# Swaps in a Three-Helix Minibinder Against a Candidatus Dependentiae Nucleotidyltransferase

## Sequences and site

Target, a nucleotidyltransferase from an unclassified Candidatus Dependentiae bacterium (possibly one domain of it): MEKIKNRQNSLEKSINSLERSVEKYKNKKFTDLNDYQEFRDSIIQRFEFTTDIFWKFISDYLKDEYSMQLDIIRPKPVLKESQNVGILSQEEHDLAIKMIESRNITSHSYNEELAEKITHEIPQYFDLIKTVFNRIKS

Starting minibinder, 74 residues: NNPNGKPSLYTKEEGELIPEIVRQEVAERQDDAALIKYLQRVIRVLRAGGAGDKDVEAAAKELEEYIEILKARQ

Modelled complex:
């Protein structure tokens, strides 16, 4: 119980930080390429943190609220179980899997083309995370 | 404050939060060598975006110390 409360607090702060970055991304035109690249790297970094906390928060929630014994503590199995019990809709699960795949790619390689592609995807991943978090947070 | 005059991309709260997130949530990855490589990128991104901000630099230094701990246990 205390572990999930601590992770909930961390996720909320990370969501808020990512939200500010997403709003800046949507609303600001950059004139300096280096400033844009630094910002893009920072928003990807916030996405990585938020995604890592998110699936673990879901795992904690399944354990605490559904008394679930999870055999496999990895992102995709956890997200599938959350769909099976009704926390995620089918559409939310499918998008979360795509989000995890994008997160995993940044762990293995990181270049300008990849960074640009992921940054364009982040607003939809942010919306997913915020929506699900607000639905299940206590 | 930013000694370089350029605004930091990070808030004071983020400077405090990021090392905690890394230790508690990201560090549960299984491979210390992969974690060290990832932390080096996190630090590089923090320093570029932090623009000399003392809270961001303190966070980067905490992560460097963590890298040294990981190296020592390999």
């Amino acid at each position: 119980m205390e572990k999930i409360k601590n992770r909930q607090n961390s996720l909320e702060k990370s969501i808020n930080s990512l939200e500010r970055s997403v709003e800046k991304y949507k609303n600001k035109k950059f004139t300096d390429l280096n400033d844009y690249q630094e910002f893009r790297d920072s928003i990807i970094q916030r996405f990585e943190f938020t995604t890592d906390i998110f699936w673990k928060f879901i795992s904690d929630y399944l354990k605490d609220e559904y008394s679930m014994q999870l055999d496999i503590i990895r992102p995709k199995p956890v997200l599938k179980e959350s769909q099976n019990v009704g926390i995620l809709s089918q559409e939310e699960h499918d998008l979360a899997i795509k989000m995890i795949e994008s997160r995993n790619i940044t762990s293995h390689s990181y270049n300008e083309e990849l960074a640009e592609k992921i940054t364009h995807e982040i607003p939809q991943y942010f919306d997913l995370i915020k929506t699900v978090f607000n639905r299940i947070k206590s | 404050n930013n000694p370089n005059g350029k605004p930091s991309l990070y808030t004071k709260e983020e400077g405090e939060l990021i090392p905690e997130i890394v230790r508690q949530e990201v560090a549960e990855r299984q491979d210390d060598a992969a974690l060290i490589k990832y932390l080096q990128r996190v630090i590089r991104v923090l320093r570029a975006g932090g623009a000399g901000d003392k809270d961001v630099e303190a966070a980067a230094k905490e992560l460097e110390e963590y890298i040294e701990i990981l190296k020592a246990r390999q």

All structures and outcomes reported here are computed, not measured; they are likely but unverified.

The site lay mostly on target helices and mixed three kinds of surface. Phe49 and Ile53 offered a greasy patch. Asp35, Glu38, Asp41, Glu48 and Asp52 supplied negative charge, and Arg7, Lys13, Arg46 and Lys56 supplied positive charge. In the starting model, the binder's leading loop placed Lys6, Leu9 and Tyr10 near Glu38, Ser42 and Arg46. Its helix 1 set Ile18, Ile21, Val22 and Val26 against Phe49, flanked by Glu14, Glu25 and Glu28. Its helix 2 added Tyr38, Arg41, Val42, Val45 and Ala48. Each candidate below was built on the best design so far, called the parent sequence.

## Leu17Met + Arg41Trp

In helix 1, Leu17 packed on target Lys13. In helix 2, Arg41 formed a salt bridge with Glu48, hydrogen-bonded to the backbone of Thr106 and packed on Tyr110. The paired swap was predicted to impair binding severely, and the parent sequence stayed in place. The model gave no reliable placement for either new side chain. Tryptophan cannot replace arginine's charge beside Glu48, which may have contributed, but the pair does not show which swap did the harm.

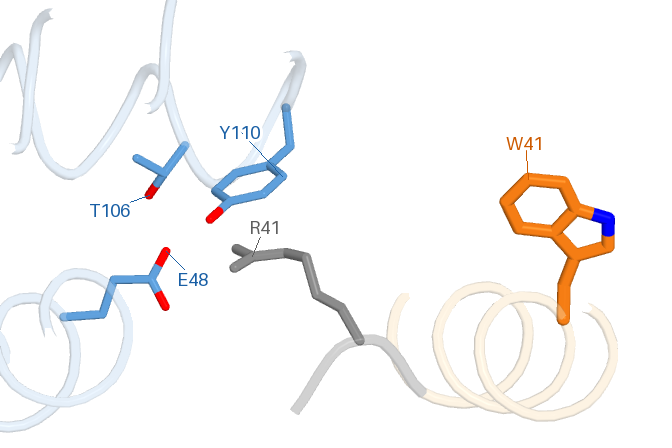
Close-up of Arg41Trp laid onto the parent's pose, with the old side chain in gray, the new one in orange and target residues Glu48, Thr106 and Tyr110 in blue. In every panel, a dashed line is a polar contact in that particular model; the description keeps to bonds found in a majority of the models.

## Val45Gln

Val45, in helix 2, packed on target Asp41 and Gln45. Replacing it with glutamine was expected to reduce affinity by a large margin, so valine was kept. The new side chain hydrogen-bonded to Asp41 and Gln45 and packed on Asp41 and Tyr110, while binder Tyr10 lost its packing on Arg46. The added hydrogen bonds evidently did not compensate; a likely reason is the cost of burying a polar group where a greasy one had been.

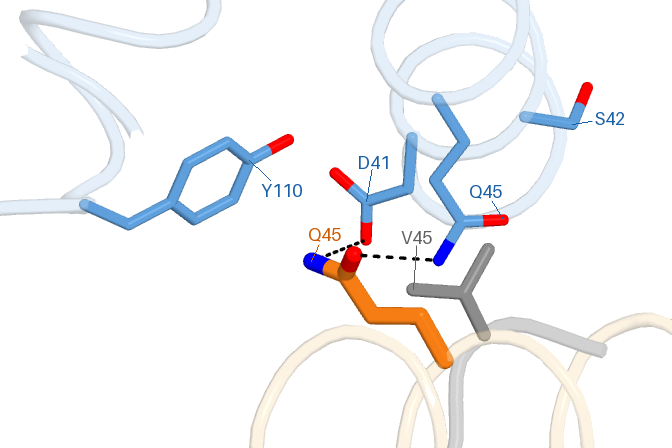
Close-up of Val45Gln with target residues Asp41, Ser42, Gln45 and Tyr110.

## Lys6Val

Lys6, in the leading loop, formed salt bridges with target Asp35 and Glu38. With valine there, binding was predicted to be greatly impaired, and the parent sequence was unchanged. Val6 held no lasting contact with the target. The probable cause is the loss of a positive charge facing two acidic residues, which valine cannot supply.

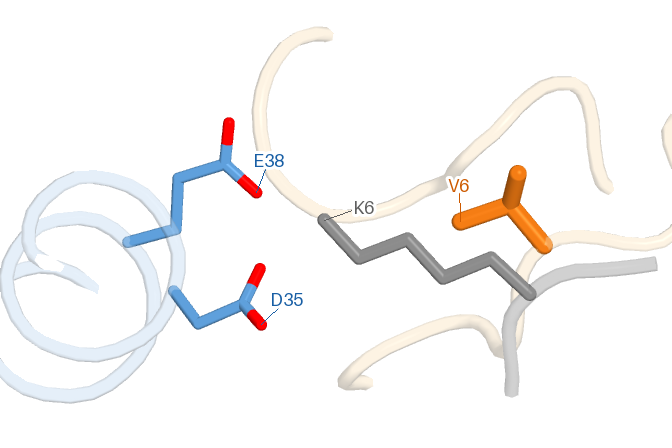
Close-up of Lys6Val with target residues Asp35 and Glu38.

## Tyr10Phe + Glu28Met

Tyr10, in the leading loop, packed on target Ser42 and Arg46 and hydrogen-bonded to Gln45. Glu28, in helix 1, formed a salt bridge with Arg7 and packed on Lys56. This candidate was expected to have far lower affinity than the parent sequence, which was retained. Neither new residue could be placed with confidence. Both swaps removed polar or charged groups that had partners, so the result alone could not be assigned to one of them.

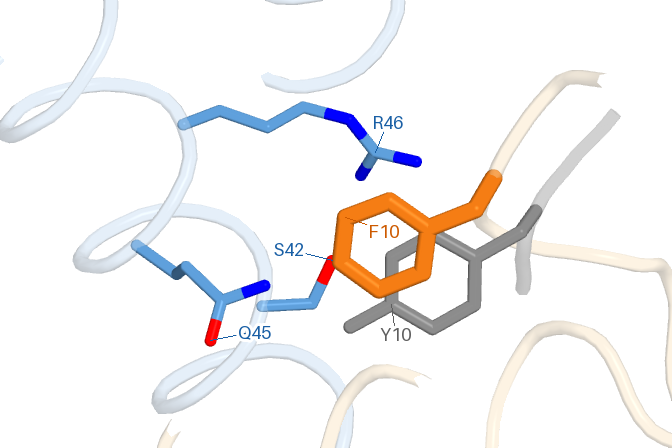
Close-up of Tyr10Phe, from the candidate that also carried Glu28Met, with target residues Ser42, Gln45 and Arg46.

## Tyr10Phe

This candidate made the loop swap alone, leaving Glu28 intact. Tyr10 again began with its packing on target Ser42 and Arg46 and its hydrogen bond to Gln45. Even by itself, the swap was predicted to impair binding drastically, and tyrosine stayed. The model again found no dependable position for Phe10. Phenylalanine keeps the aromatic ring but lacks the hydroxyl, so the lost hydrogen bond to Gln45 is the likeliest explanation.

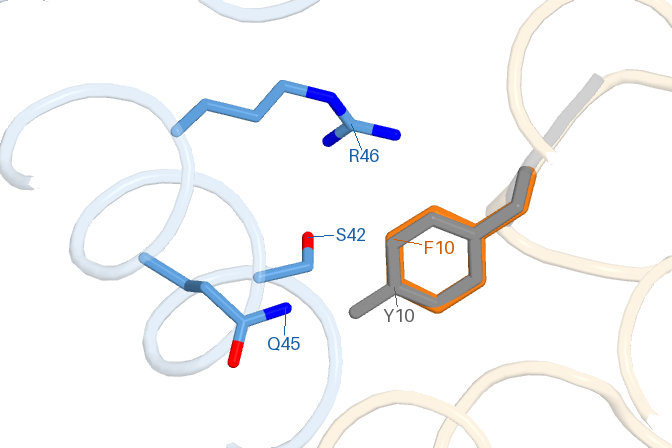
Close-up of Tyr10Phe as a lone swap, with target residues Ser42, Gln45 and Arg46.

## Glu25Met

Glu25, in helix 1, formed a salt bridge with target Arg7, packed on Arg7 and Ile53, and made a hydrogen bond from its backbone to Lys56. Methionine in its place was predicted to improve binding, and Glu25Met was carried forward into the parent sequence. Met25 packed on Phe49 instead. Some contacts were given up: Val22 no longer packed on Phe49, and Arg29 lost both its salt bridge with Asp52 and its unfavorable closeness to Arg103. The gain may reflect a greasy side chain suiting the aromatic Phe49 better than a charged one.

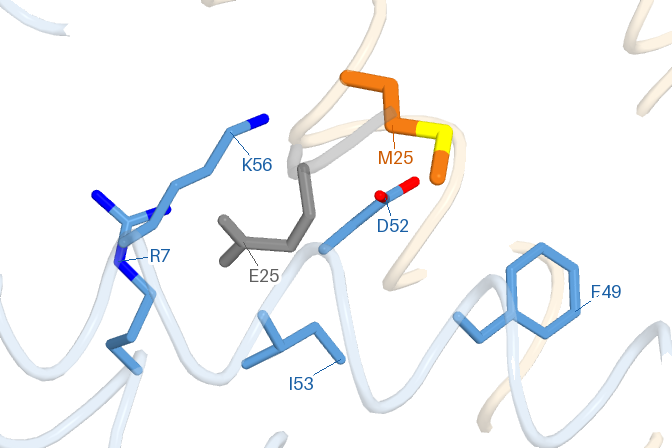
Close-up of Glu25Met with target residues Arg7, Phe49, Asp52, Ile53 and Lys56.

## Ala48Tyr

Ala48, in helix 2, packed on target Glu38. The swap to tyrosine was expected to reduce affinity heavily, and alanine remained. Despite its size, Tyr48 made only marginal contact with Glu38. The side chain was probably too bulky for a place that alanine had filled closely.

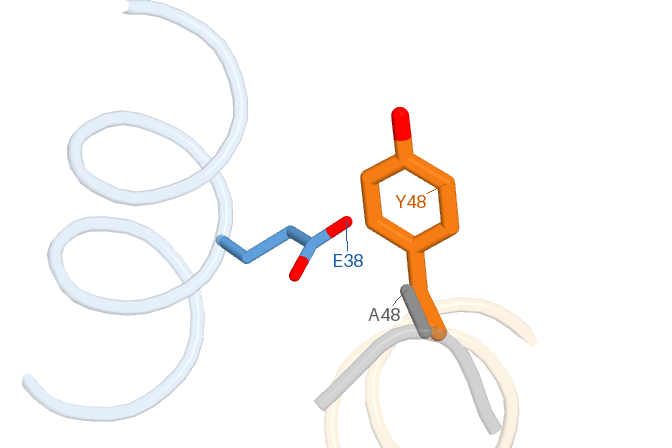
Close-up of Ala48Tyr with target residue Glu38.

## Arg41Val

Arg41 came up again, this time alone, with its salt bridge to target Glu48, its hydrogen bond to the backbone of Thr106 and its packing on Tyr110. A very large loss of binding was predicted, so arginine was kept. No trustworthy pose emerged for Val41. Valine has neither charge nor hydrogen-bonding groups in its side chain, and the unpaired Glu48 is a plausible source of the penalty.

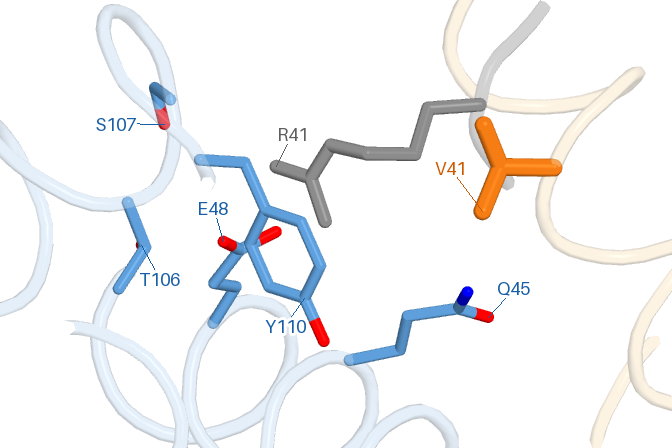
Close-up of Arg41Val with target residues Gln45, Glu48, Thr106, Ser107 and Tyr110.

## Tyr38Arg

Tyr38, at the start of helix 2, hydrogen-bonded to target Glu48 and packed on Glu48 and Phe49. With arginine, the candidate was predicted to bind better, and Tyr38Arg joined Glu25Met in the parent sequence. Arg38 packed on Phe49 and formed a salt bridge with Asp52, but it also sat near the like-charged Arg103. Elsewhere, Met25 lost its firm packing on Phe49, Arg41 its hydrogen bond to Thr106, and Val42 its backbone hydrogen bond to Gln45. The new salt bridge may have helped, though with so many losses the contacts explain the gain only in part.

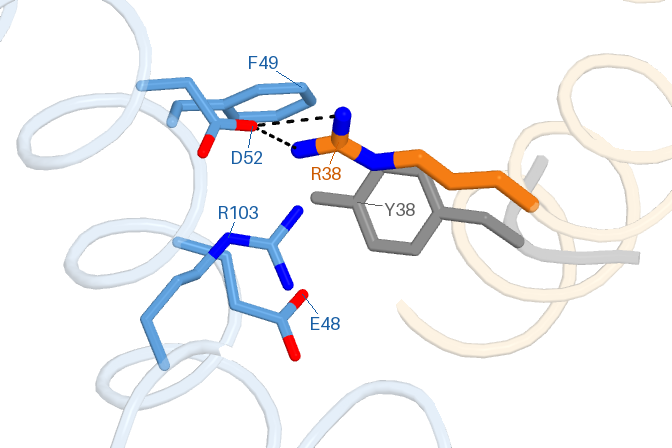
Close-up of Tyr38Arg with target residues Glu48, Phe49, Asp52 and Arg103.

## Glu14Ser

Glu14, in helix 1, hydrogen-bonded to and packed on target Ser17, and formed a salt bridge with Arg46. Serine was expected to weaken affinity profoundly, and the parent sequence stood. The modelled binder took up a different pose, in which Ser14 had no steady target contact. Serine is short and uncharged, so the loss of the tie to Arg46 may have played a part.

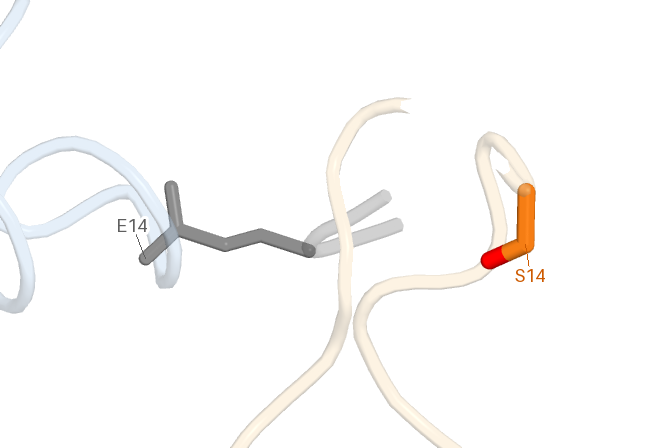
Close-up of Glu14Ser with the old binder laid onto the new pose; no target residue is close enough to be drawn.

## Leu17Ile

Leu17 packed on target Lys13. Exchanging it for isoleucine, a side chain of the same size and greasiness, was predicted to impair binding, and leucine was retained. Ile17 still packed on Lys13, and Val42 regained its backbone hydrogen bond to Gln45, but Glu14 lost its hydrogen bond to Ser17. The different branching of isoleucine may fit less well, though the contacts do not settle the matter.

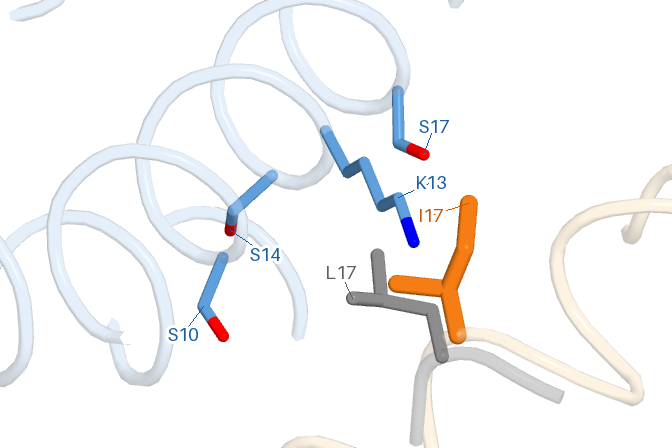
Close-up of Leu17Ile with target residues Ser10, Lys13, Ser14 and Ser17.

## Leu9Phe + Met25Lys

Leu9, in the leading loop, packed on target Glu38 and Phe39 and made a backbone hydrogen bond to Arg46. Met25, in helix 1, only grazed Phe49 in this parent. Together the swaps were expected to cost a great deal of affinity, and neither was adopted. The model could not position either residue convincingly. A larger ring at 9 and a charge near Phe49 are both plausible problems, but they were not tested separately.

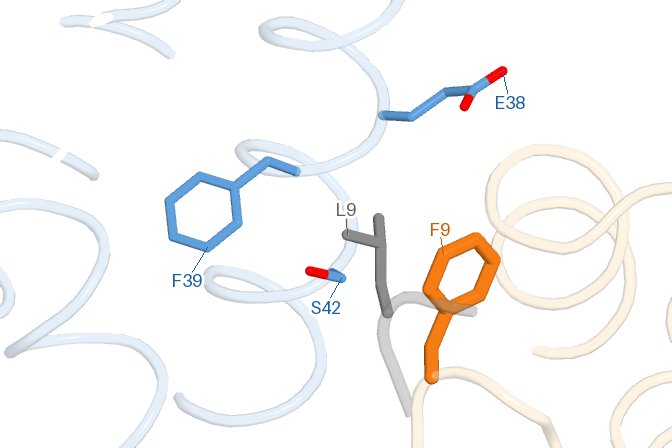
Close-up of Leu9Phe laid onto the parent's pose, with target residues Glu38, Phe39 and Ser42.

## Glu14Gln + Ala48Glu

Glu14 held its hydrogen bond and packing with target Ser17 and its salt bridge with Arg46, while Ala48 packed on Glu38. The double swap was predicted to damage binding badly, leaving the parent sequence as it was. Both new side chains lacked a credible placement. Glutamine removes the charge that paired with Arg46, and glutamate at 48 brings a negative charge toward Glu38; either could have contributed.

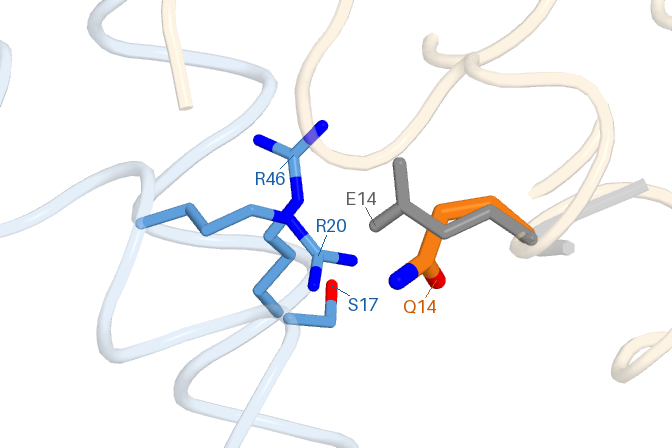
Close-up of Glu14Gln, from the candidate with Ala48Glu, laid onto the parent's pose, with target residues Ser17, Arg20 and Arg46.

## Val45Phe

Val45 packed on target Asp41 and Gln45. Phenylalanine there was expected to reduce affinity, and valine held its place. Phe45 packed on Asp41 and Tyr110. Met25 gained packing on Phe49 and Asp52, and Arg41 recovered its hydrogen bond to the Thr106 backbone, whereas Glu14 stopped packing on Ser17. Since several contacts improved, the contacts do not account for the result; the ring may simply be too large here.

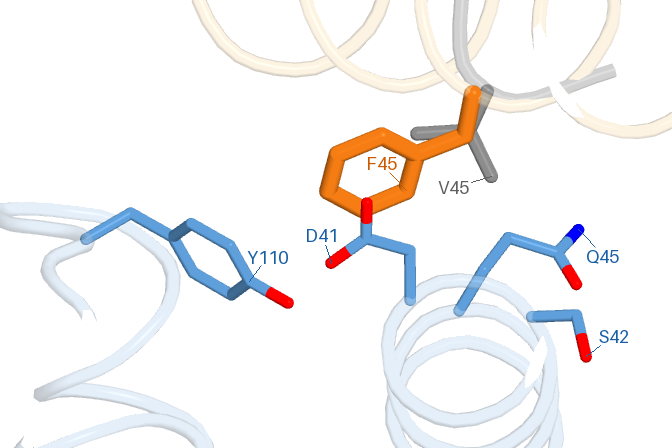
Close-up of Val45Phe with target residues Asp41, Ser42, Gln45 and Tyr110.

## Leu17Val

Leu17 again started from its packing on target Lys13. Its replacement by valine was predicted to impair binding to a great degree, so leucine stayed. Val17 kept the packing on Lys13, and Val22 regained contact with Phe49. Valine's smaller side chain may fill the space less completely, but the listed contacts do not explain so large a drop.

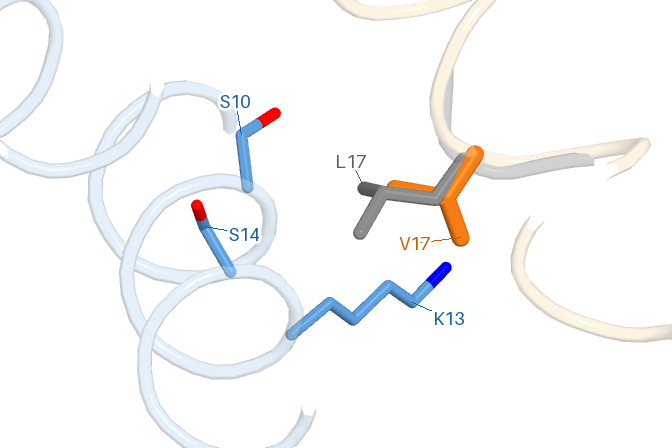
Close-up of Leu17Val with target residues Ser10, Lys13 and Ser14.

## Glu14Gln + Arg41Asn

Glu14 contacted target Ser17 and Arg46 as before, and Arg41 formed its salt bridge with Glu48. A steep fall in affinity was expected for this pair, and both original residues were kept. Neither Gln14 nor Asn41 settled into a position the model could support. Each swap exchanged a charged side chain for a neutral one, so two salt bridges were at risk; their separate shares are unknown.

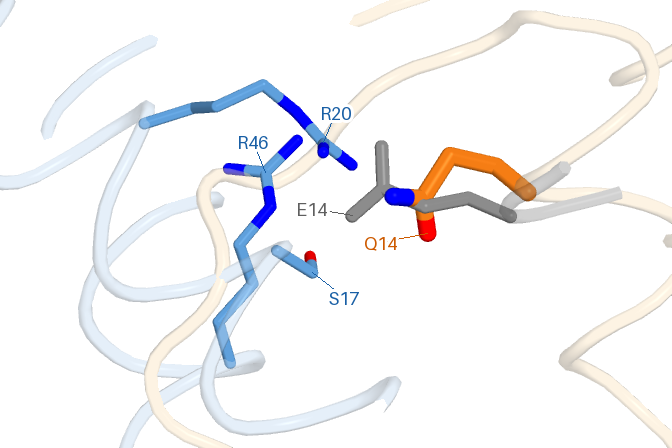
Close-up of Glu14Gln, from the candidate with Arg41Asn, laid onto the parent's pose, with target residues Ser17, Arg20 and Arg46.

## Val45Ser

Val45 still packed on target Asp41 and Gln45. The change to serine was predicted to impair binding very strongly, and the parent sequence was not altered. Ser45 made only faint contact with Asp41, Ser42 and Gln45. Being smaller and more polar than valine, it probably gave up most of the greasy packing.

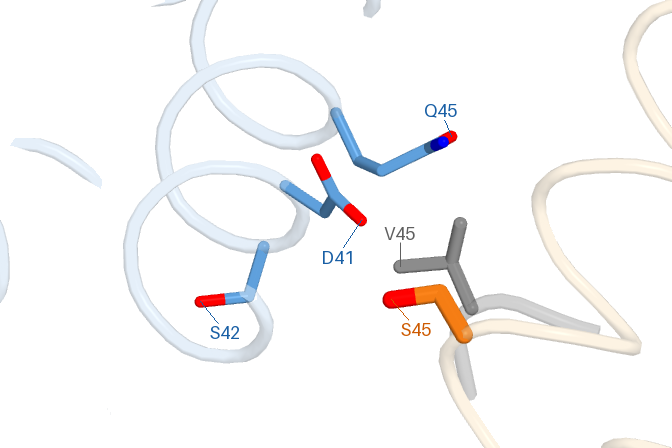
Close-up of Val45Ser with target residues Asp41, Ser42 and Gln45.

## Glu14Val

Glu14 once more offered its hydrogen bond and packing to target Ser17 and its salt bridge to Arg46. Valine was expected to bring a major loss of affinity, and glutamate remained. Val14 had no well-defined pose. A greasy side chain cannot pair with Arg46, which is the simplest available reason.

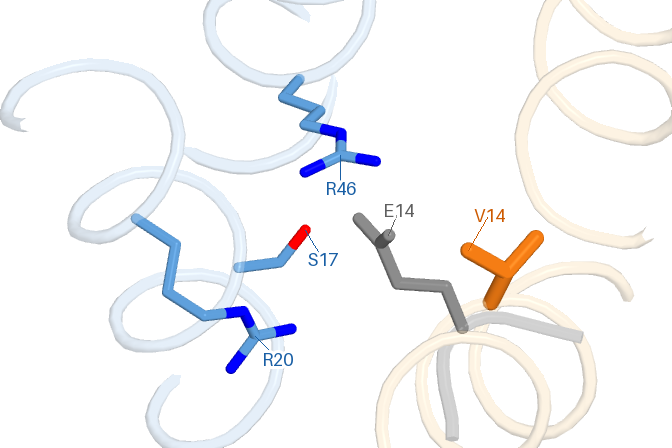
Close-up of Glu14Val with target residues Ser17, Arg20 and Arg46.

## Arg38Thr + Val56Ile

Arg38 packed on target Phe49 and formed a salt bridge with Asp52, with the like-charged Arg103 close by. Val56, in helix 3, had no steady target contact. The pair was predicted to improve binding, and both swaps entered the parent sequence. Thr38 only skimmed Glu48 and Ser107, and Ile56 remained away from the target. Val22 and Met25 regained packing on Phe49, Met25 also packed on Asp52, and Val45 lost its contact with Gln45. Relief from the charge clash with Arg103 may have helped, but the separate effects of the two swaps are unresolved.

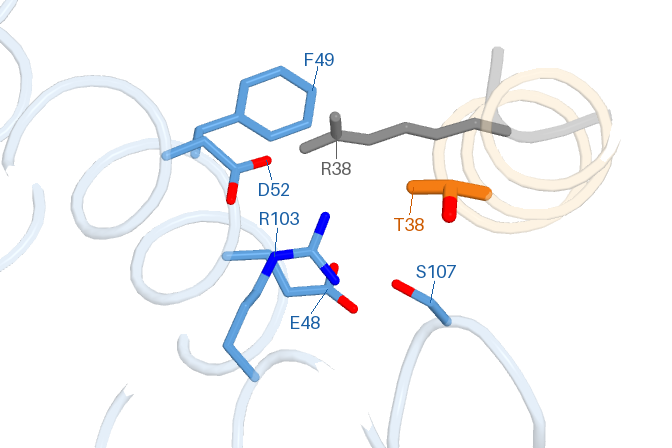
Close-up of Arg38Thr with target residues Glu48, Phe49, Asp52, Arg103 and Ser107.

## The final design

The last parent sequence was the best overall. It differed from the starting design by Glu25Met, Tyr38Thr and Val56Ile, and was predicted to bind far better.

Final minibinder: NNPNGKPSLYTKEEGELIPEIVRQMVAERQDDAALIKTLQRVIRVLRAGGAGDKDIEAAAKELEEYIEILKARQ

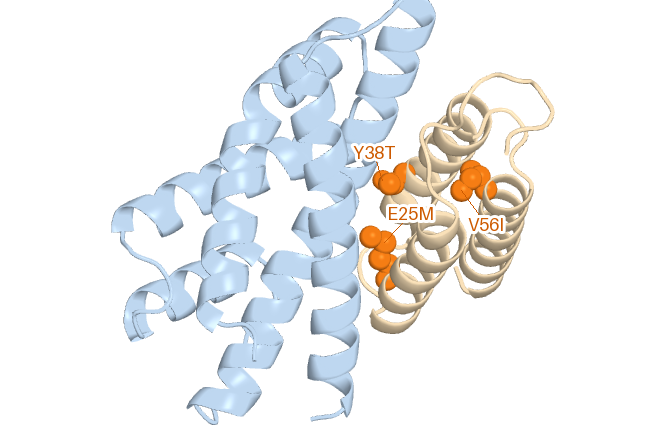
The whole final complex, with the target in pale blue, the binder in pale orange and the side chains that differ from the start as orange spheres.

## What this target wants from a binder

The predictions favor a greasy core around target Phe49, with charged side chains matched to their opposites around it. In the final model, Ile18, Ile21, Val22, Met25 and Val42 packed on Phe49. Methionine at 25 was favored over glutamate; lysine there was tried only alongside Leu9Phe, so its own effect is unknown.

Around that core, the predictions favor a positive charge at 6, facing Asp35 and Glu38, and arginine at 41, facing Glu48. They favor glutamate at 14, near Ser17 and Arg46: serine and valine each fared far worse alone, and glutamine did so in both pairs. Tyrosine is favored at 10, where its hydroxyl appears to matter. Glu28 paired with Arg7 and Lys56 in the final model, but was never tested alone.

Size also counted. Leucine at 17 was favored over isoleucine and, more strongly, valine. Valine at 45 was favored over phenylalanine and, by more, over glutamine and serine, which suggests a medium-sized greasy residue. At 48, small alanine was favored over tyrosine. Position 38 was more tolerant: arginine was favored over tyrosine, and threonine, together with Val56Ile, over arginine.

The predictions advise against removing a charge that has a partner at 6, 14 or 41, placing polar side chains at 45, or crowding 48. Glu25Met is the caution against making this a rule: there, giving up a salt bridge for packing on Phe49 was predicted to help.